# Fitting a minibinder to a sugar transporter subunit

How can a small helical protein cover an oily patch bordered by charges? That is the problem posed by this site on PTS sugar transporter subunit IIB from Sporomusaceae, where leucine, isoleucine and methionine side chains lie beside loops carrying both acidic and basic groups.

Target sequence: MSGIVLFRIDERLVHGQVVTAWLGHTQAEEIFVLDDATAQDSLLRSIVKMAVPPQVDVQIAAVEEAEELLAELEAEAKVMVVVKHPENARKILEQYRGAALEINMGNAGMAAGRNKLSSSVYLTETEVEELRRIESLGHAVYLQTVPGTERKSLSEALL

Starting binder, 64 residues: NELLEALQAVREMKAKNPPEAEFEAFVKRQFPKFAALFDTEEGREVAAELFEVVEEYFREKAAQ

Modelled complex:
């Protein structure tokens, strides 16, 4: 048991109604928003803190700080981790020494060069390769936008 | 409409490339009840777009 109840990749971080649904589903008591731009900017920090329900503690940190934060987690912790991009998740997980995780590829919008993997996930070939790198580390990647909807493995989404 | 107008005002202010403190103050004036945005689906979408506009502003500043 790793203390991480959800590790989610979400291009919108905490700003959609999806974060509230996942917080309720997981019963997370704390959320780690691991994002360099957010960590460095007081306005972005304020926006993130206001997006999270007040009963949930918010920790905002740079991607490079993730290793130490995750290493200090107690087994009884109920932490939701949110990162913006597959590359950030891969960087964090390369340094992660805990038990194998399930990694939620939750949201990435339509953009030039991205291919559709699901209704809420569009990724470039490079971004998909980052997810494959995560799987090569022993973690399982799945696509699911909100709790209770269809869950697809990465290989199923690529067919 | 009022949320979309505020968002557009922020986009227009960003285009003027103002100093950071001036931009931050402007955003706070346009969205004085920011937490209330998260009470509706429309407000959540506006907040997400606002975050993206603000993030782009700081990314562009860092590149200057």
């Amino acid at each position: 048991m790793s203390g991480i109840v959800l590790f989610r990749i979400d291009e919108r971080l905490v700003h959609g109604q999806v974060v509230t649904a996942w917080l309720g589903h997981t019963q997370a008591e704390e959320i780690f928003v691991l994002d360099d731009a957010t960590a460095q900017d007081s306005l972005l920090r304020s926006i993130v803190k206001m997006a999270v329900p007040p009963q949930v503690d918010v920790q905002i940190a740079a991607v490079e700080e993730a290793e130490e934060l995750l290493a200090e987690l107690e087994a009884e912790a109920k932490v939701m981790v949110v990162v913006k991009h597959p590359e950030n998740a891969r960087k964090i997980l390369e340094q992660y020494r805990g038990a194998a995780l399930e990694i939620n590829m939750g949201n990435a919008g339509m953009a030039a060069g991205r291919n559709k993997l699901s209704s809420s996930v569009y990724l470039t070939e490079t971004e998909v390769e980052e997810l494959r790198r995560i799987e090569s580390l022993g973690h399982a990647v799945y696509l699911q936008t909100v709790p209770g909807t269809e869950r697809k493995s990465l290989s199923e989404a690529l067919l | 409409n009022e949320l979309l107008e505020a968002l557009q005002a922020v986009r227009e202010m960003k285009a003027k490339n103002p100093p950071e403190a001036e931009f931050e103050a402007f955003v706070k004036r346009q969205f004085p009840k920011f937490a209330a945005l998260f009470d509706t689906e429309e407000g959540r979408e506006v907040a997400a777009e606002l975050f993206e506009v603000v993030e782009e502003y700081f990314r562009e500043k860092a590149a200057q």

All structures and substitution effects here are inferred from computed models rather than measured. Each mutant is compared with the parent sequence, the best binder up to that point, and every substitution is in the binder.

## Helix 3 and the target's polar border

Is Ala48Gly predicted to bind better or worse than the parent sequence?

Result: Better, and it becomes the parent. Without its methyl group, binder position 48 only grazes target His15 and Ala51. The binder shifts, losing some contacts, including a salt bridge to target Arg12, while its Arg44 settles against target Ala51, Val52 and Pro53. The benefit may come from this repositioning.

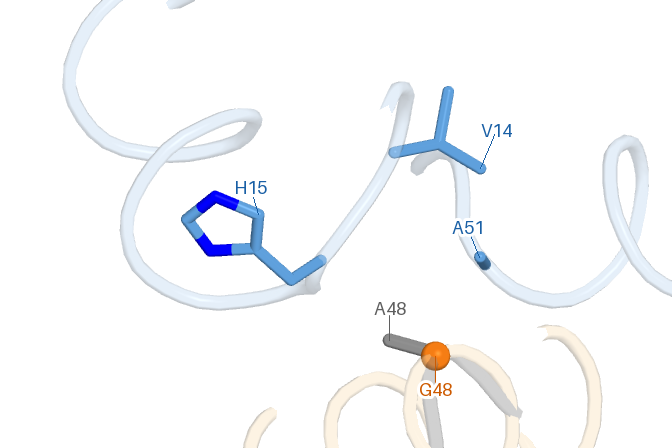
Ala48Gly near target Val14, His15 and Ala51, with the old binder overlaid on the new pose, the old side chain gray, the new one orange and target residues blue. Dashes in these pictures mark polar contacts in a single prediction; the text goes by what most predictions agree on, which may be fewer bonds.

Is Glu45His a poorer binder in the model?

Result: Yes, far poorer. Binder Glu45 hydrogen-bonds to the backbone of target Gln17, whereas histidine finds no lasting partner. Binder Arg44 also loses target Val52. The glutamate probably helps anchor this stretch of helix.

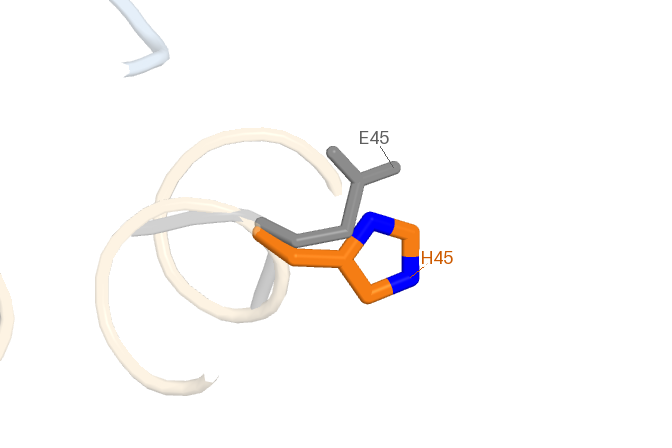
Glu45His, with the old binder overlaid on the new pose and no target residue near enough to draw.

Should we expect Phe58Arg to bind worse than the parent?

Result: No, it is expected to bind far better, and it is kept. Phenylalanine rests against target Asp41 and Leu44, while arginine forms a salt bridge with that aspartate. Binder Glu41 also gains a hydrogen bond to target Gln17. A positive charge appears to suit the acidic loop much better than a nonpolar ring.

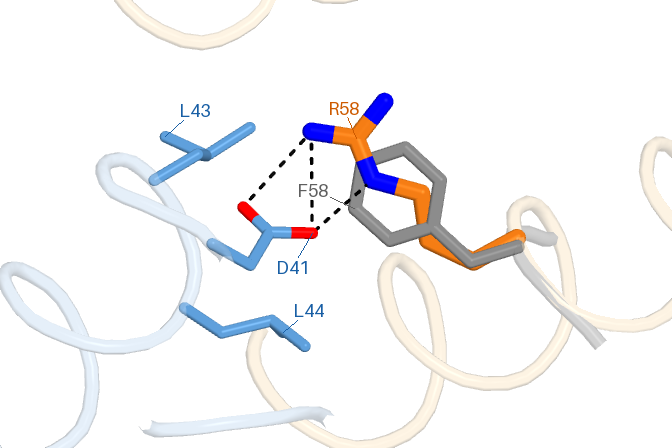
Phe58Arg beside target Asp41, Leu43 and Leu44.

## Along the target's hydrophobic helix

Suppose Glu24Trp is present. Does modelled binding weaken?

Result: Yes, greatly. Binder Glu24 only brushes target Leu43, yet the mutant cannot be placed reliably on the target. The bulky indole may interfere with docking, but there are no trustworthy new contacts to explain the loss.

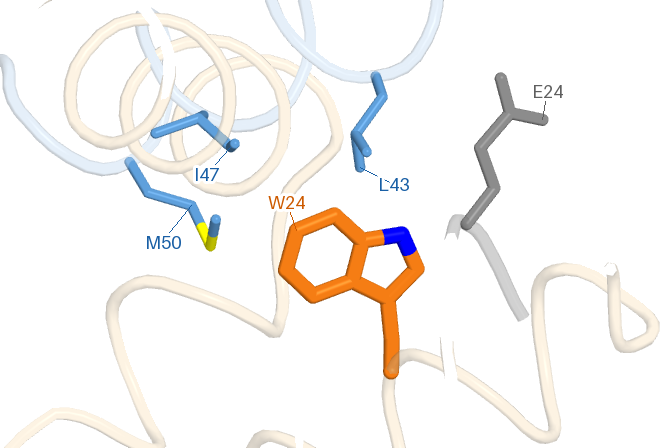
Glu24Trp overlaid on the parent's pose, with target Leu43, Ile47 and Met50.

Does Phe38Ile + Val54Leu + Glu55Asp gain or lose predicted affinity?

Result: It loses a great deal. Binder position 38 still meets target Met50, and position 55 keeps its salt bridge to target Lys84. Leucine at binder position 54 holds target Leu43 and Leu44 but loses valine's contact with target Ile47. A poorer fit there is plausible, though the substitutions cannot be judged separately.

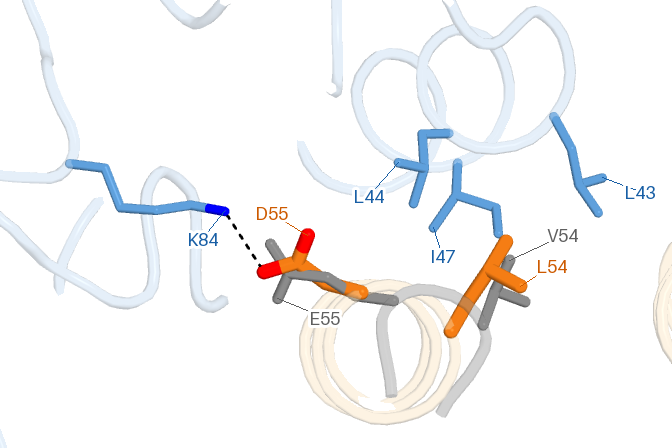
Val54Leu and Glu55Asp with target Leu43, Leu44, Ile47 and Lys84.

Any predicted binding penalty from Phe34Ile + Arg44Trp + Gly48Ala?

Result: None; it is a gain, and all three carry forward. Binder Ile34 reaches target Met50, where phenylalanine has no stable contact. Tryptophan keeps target Ala51 and Pro53 and exchanges Val52 for Thr20 and Pro54, while the restored alanine lies against target His15. Aromatic rings often stack well on prolines, but the credit belongs to the set.

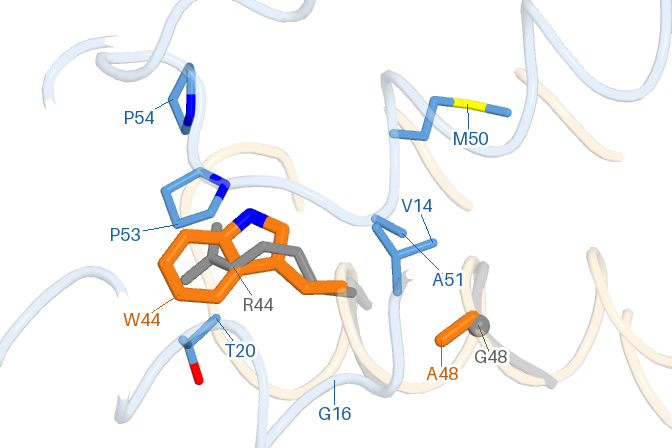
Arg44Trp and Gly48Ala among target residues including Thr20, Ala51, Pro53 and Pro54.

Does Phe51Arg bind better or worse in the model?

Result: Worse; predicted binding drops. The binder's ring nestles among target Leu13, Thr38, Leu44, Ile47 and Val48. Arginine hydrogen-bonds to the backbone of target Arg12, but keeps only Leu13 and Val48 of that pocket and brings its charge near target Lys84. Lost packing and repulsion probably outweigh the new bond.

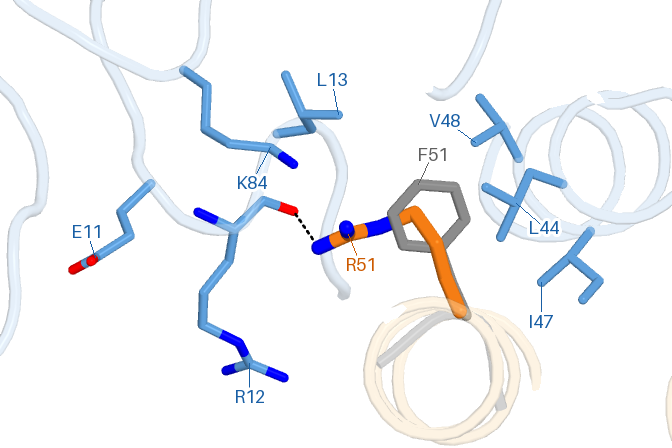
Phe51Arg with target residues including Arg12, Leu13, Val48 and Lys84.

Is Val27Trp predicted to be a poorer binder than the parent?

Result: Yes, a poorer one. Valine touches target Leu43, and tryptophan extends to target Ile47 and Met50 as well. However, binder Phe31 loses target Ser46 and Ile47, and binder Lys28 loses target Leu43. The large ring seems to make its contacts at its neighbours' expense.

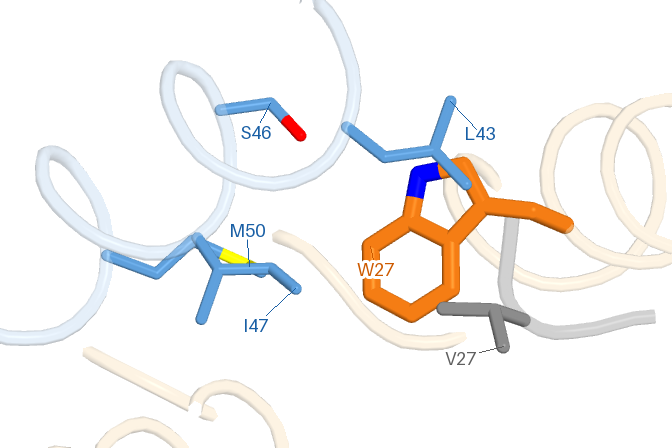
Val27Trp beside target Leu43, Ser46, Ile47 and Met50.

## The binder's loop and the helix that follows

Should Phe38Lys be expected to bind worse?

Result: No, it is predicted to bind better, and it joins the parent sequence. Phenylalanine in this binder loop leans on target Pro54, which lysine hardly reaches. The contacts do not explain the gain, although lysine may be more comfortable at an edge open to water.

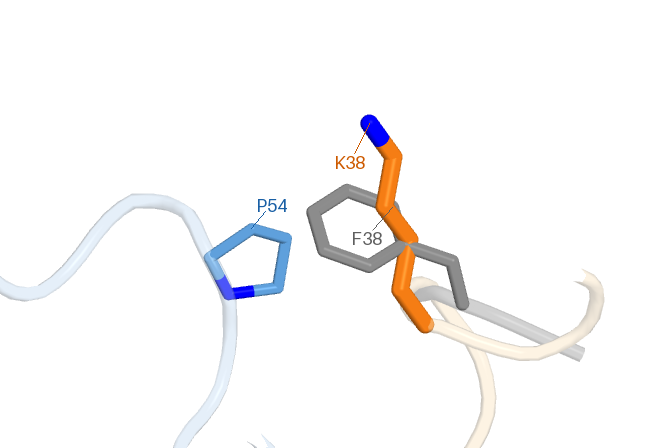
Phe38Lys near target Pro54.

With Asp39Ile + Gly43Arg + Ala48Leu, does the modelled binder become poorer?

Result: Yes, much poorer. Isoleucine gives up a faint contact with target Pro54, and arginine merely skims target Met50, Pro53 and Pro54. Leucine reaches target Arg12 as well as His15, while binder Ala47 loses target Met50. Crowding at binder position 48 is one possible cause, but it is not tested alone.

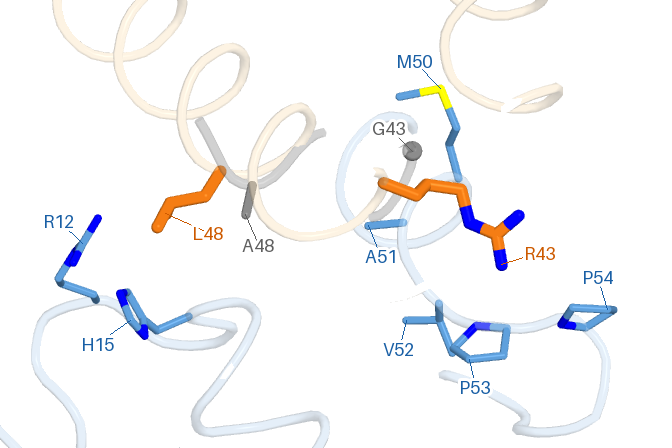
Ala48Leu and Gly43Arg with target residues including Arg12, His15, Met50 and Pro53.

Does Glu55Asn gain or lose computed affinity?

Result: Neither; it is about the same, so the parent stands. Binder Glu55 pairs with target Lys84 but also sits near the like charge of target Asp35. Neutral asparagine removes both interactions and still touches target Leu44, so the effects may cancel. A new salt bridge from binder Glu49 to target Arg12 could also compensate.

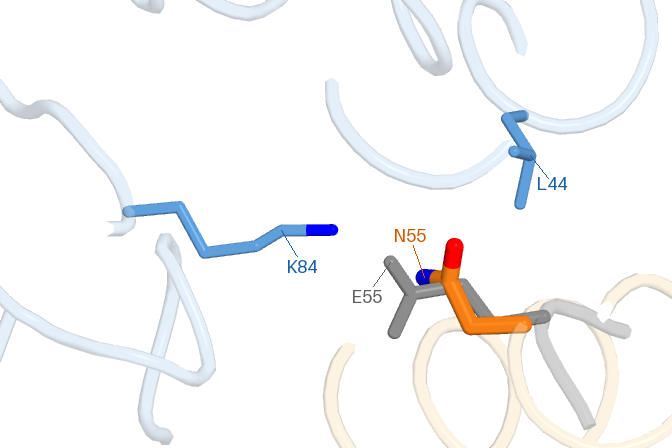
Glu55Asn beside target Leu44 and Lys84.

## Across the binder's two contact helices

Any modelled binding penalty from Phe31Met?

Result: None, and no bonus either, so phenylalanine stays. Both side chains cover target Leu43, Ser46, Ile47 and Met50. This suggests that nonpolar coverage matters more here than an aromatic ring.

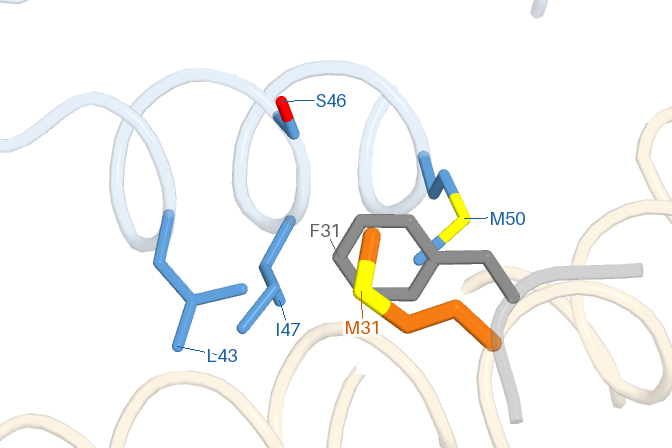
Phe31Met against target Leu43, Ser46, Ile47 and Met50.

Is predicted binding better or worse with Glu41Pro?

Result: Neither; it is about level, and the parent is unchanged. Binder Glu41 only grazes target Gln17 and Thr20, and proline makes no persistent contact. Proline often disrupts helices, but may be tolerated this near the start of helix 3.

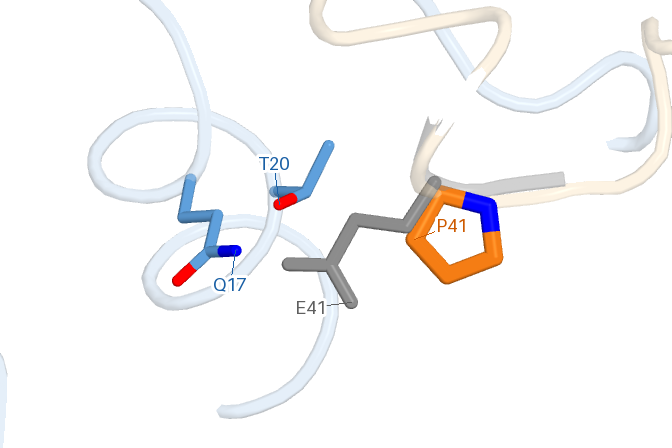
Glu41Pro near target Gln17 and Thr20.

Is Leu50Met computed to be a poorer binder?

Result: No, a roughly equivalent one, and leucine remains. Either residue at binder position 50 rests on target Ile47, as might be expected of two nonpolar side chains of similar size.

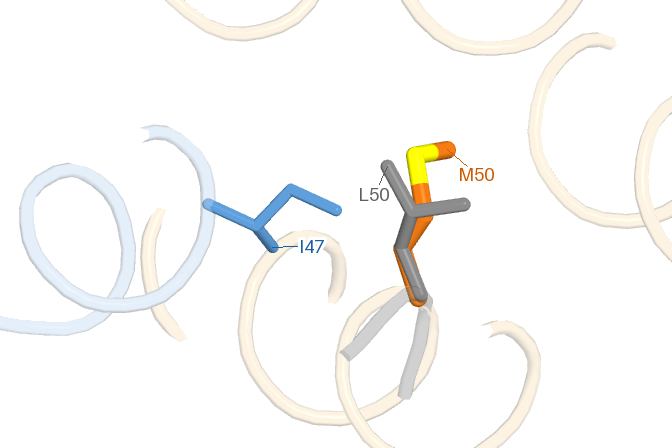
Leu50Met beside target Ile47.

Should we expect Arg29Gln + Glu52Asp + Arg58Tyr to bind worse?

Result: Yes, it is predicted to fall below the parent. Binder position 29 has no stable target contact either way, and Asp52 keeps the salt bridge to target Arg12 while losing glutamate's packing. Tyrosine touches target Leu44 and hydrogen-bonds to target Asp41, replacing the salt bridge there. Losing that charge pair is a likely cause, given Phe58Arg, though the other substitutions may contribute.

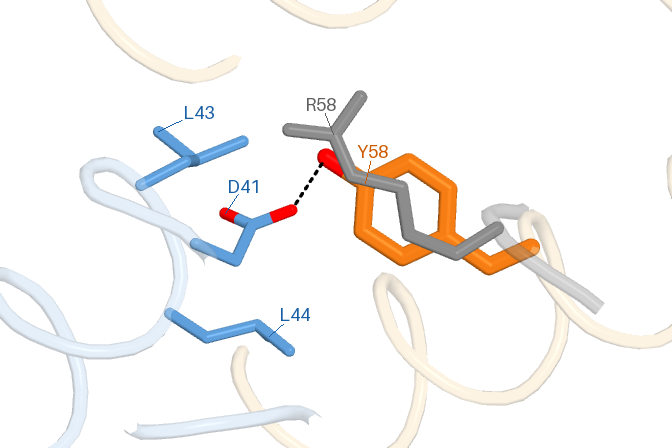
Arg58Tyr with target Asp41, Leu43 and Leu44.

## The central face of helix 3

Suppose the binder carries Ala47Leu. Is it predicted to become poorer?

Result: Yes, poorer. Both residues contact target Met50 and Ala51, but the surroundings rearrange. Binder Trp44 loses target Thr20 and Pro53, and binder Lys38 takes over from Ile34 against target Met50. The extra bulk may prise neighbouring side chains away from their partners.

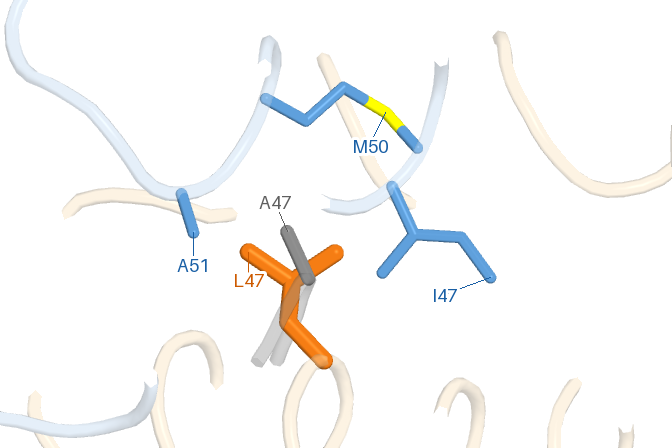
Ala47Leu beside target Ile47, Met50 and Ala51.

Does Val54Asp gain or lose affinity in the model?

Result: It loses heavily. Binder Val54 sits against target Leu43, Leu44 and Ile47, whereas the mutant has no dependable docked arrangement. The likely reason is the cost of stripping water from a carboxylate to place it among hydrocarbon side chains.

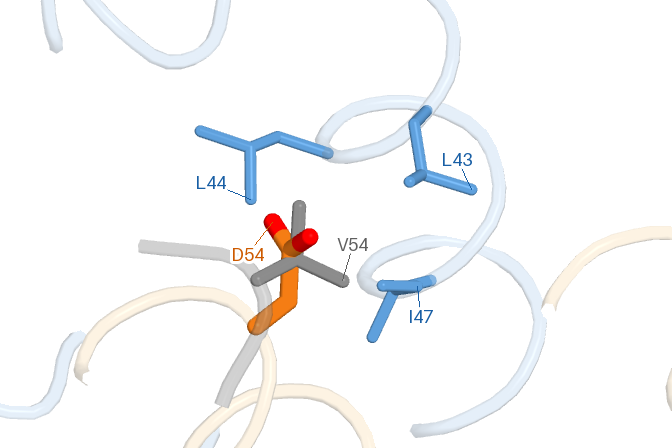
Val54Asp with target Leu43, Leu44 and Ile47.

Any predicted penalty from Glu41His + Ala48Leu + Val54Tyr?

Result: Yes, a large one. Histidine finds no stable partner, while leucine spreads from target His15 onto Val14, Gly16 and Ala51. Tyrosine keeps valine's partners and hydrogen-bonds to target Asp41. Elsewhere, binder Phe51 loses target Thr38, and binder Glu24 approaches the like charge of target Asp41. The interface may be overfilled, though no single substitution can be blamed.

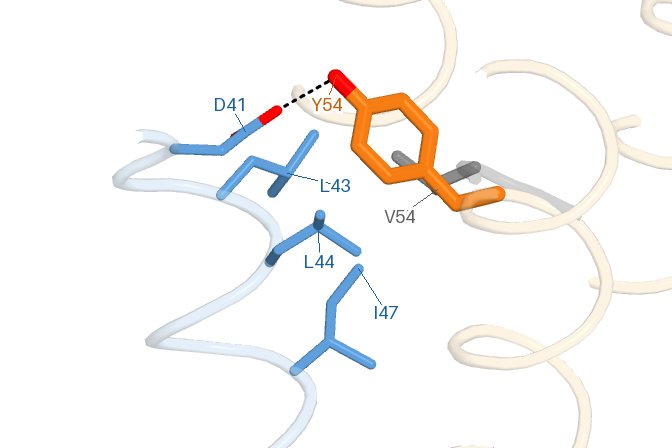
Val54Tyr with target Asp41, Leu43, Leu44 and Ile47.

Is Val54Ser expected to bind better or worse than the parent?

Result: Worse; modelled binding drops. Serine loses target Leu43 and only brushes target Leu44 and Ile47, and binder Phe51 also loses that isoleucine. A small polar side chain apparently leaves this oily spot underfilled.

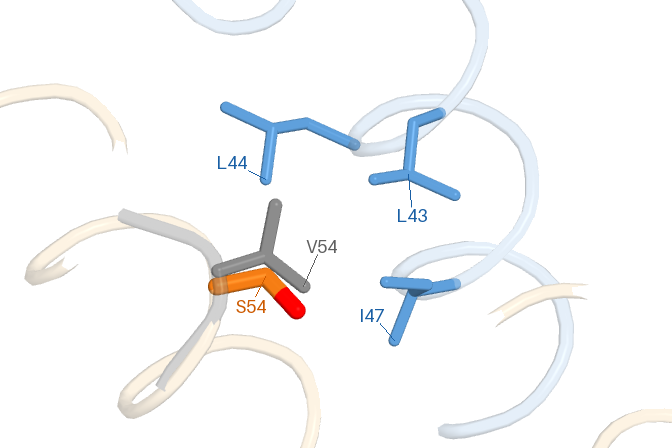
Val54Ser beside target Leu43, Leu44 and Ile47.

## The whole interface

The best design is the parent established by Phe38Lys. It differs from the start by Phe34Ile + Phe38Lys + Arg44Trp + Phe58Arg, with position 48 back at alanine. It is predicted to bind far better than the start, and its interface is modelled with confidence.

Final sequence: NELLEALQAVREMKAKNPPEAEFEAFVKRQFPKIAALKDTEEGWEVAAELFEVVEEYRREKAAQ

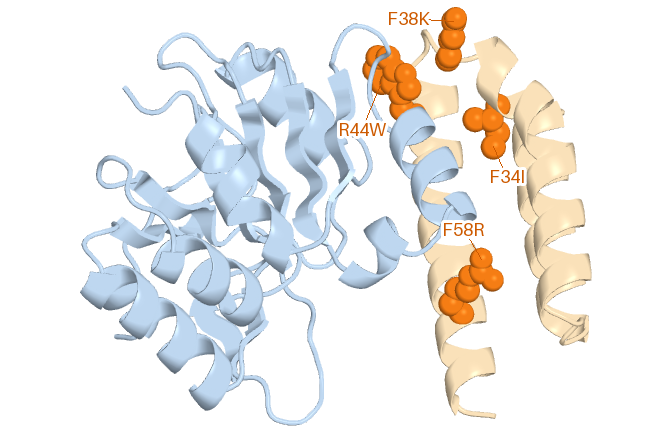
The final complex, with the target pale blue, the binder pale orange and side chains that differ from the start as orange spheres.

What does this target want from a binder?

The predictions favor a closely fitted nonpolar core over target Leu43, Leu44, Ile47 and Met50. Binder Phe51 and Val54 lie at its centre, supported by valine at 27, phenylalanine or methionine at 31, and leucine or methionine at 50. Small residues are favored at binder positions 47 and 48. Binder Trp44, against the target's prolines, and Ile34 extend the covered surface, although their benefit is seen only in combination.

At the border, the predictions favor binder Arg58 opposite target Asp41 and binder Glu45 hydrogen-bonded to target Gln17. The best design also pairs binder Glu52 with target Arg12, while the salt bridge from binder Glu55 appears dispensable. Lysine is preferred to phenylalanine at binder position 38.

The models argue against arginine at binder position 51, aspartate or serine at 54, tryptophan at 24 or 27, and added bulk at 47 and probably 48. Larger side chains often touch more of this target while predicted binding falls, so each new contact needs weighing against what its neighbours lose.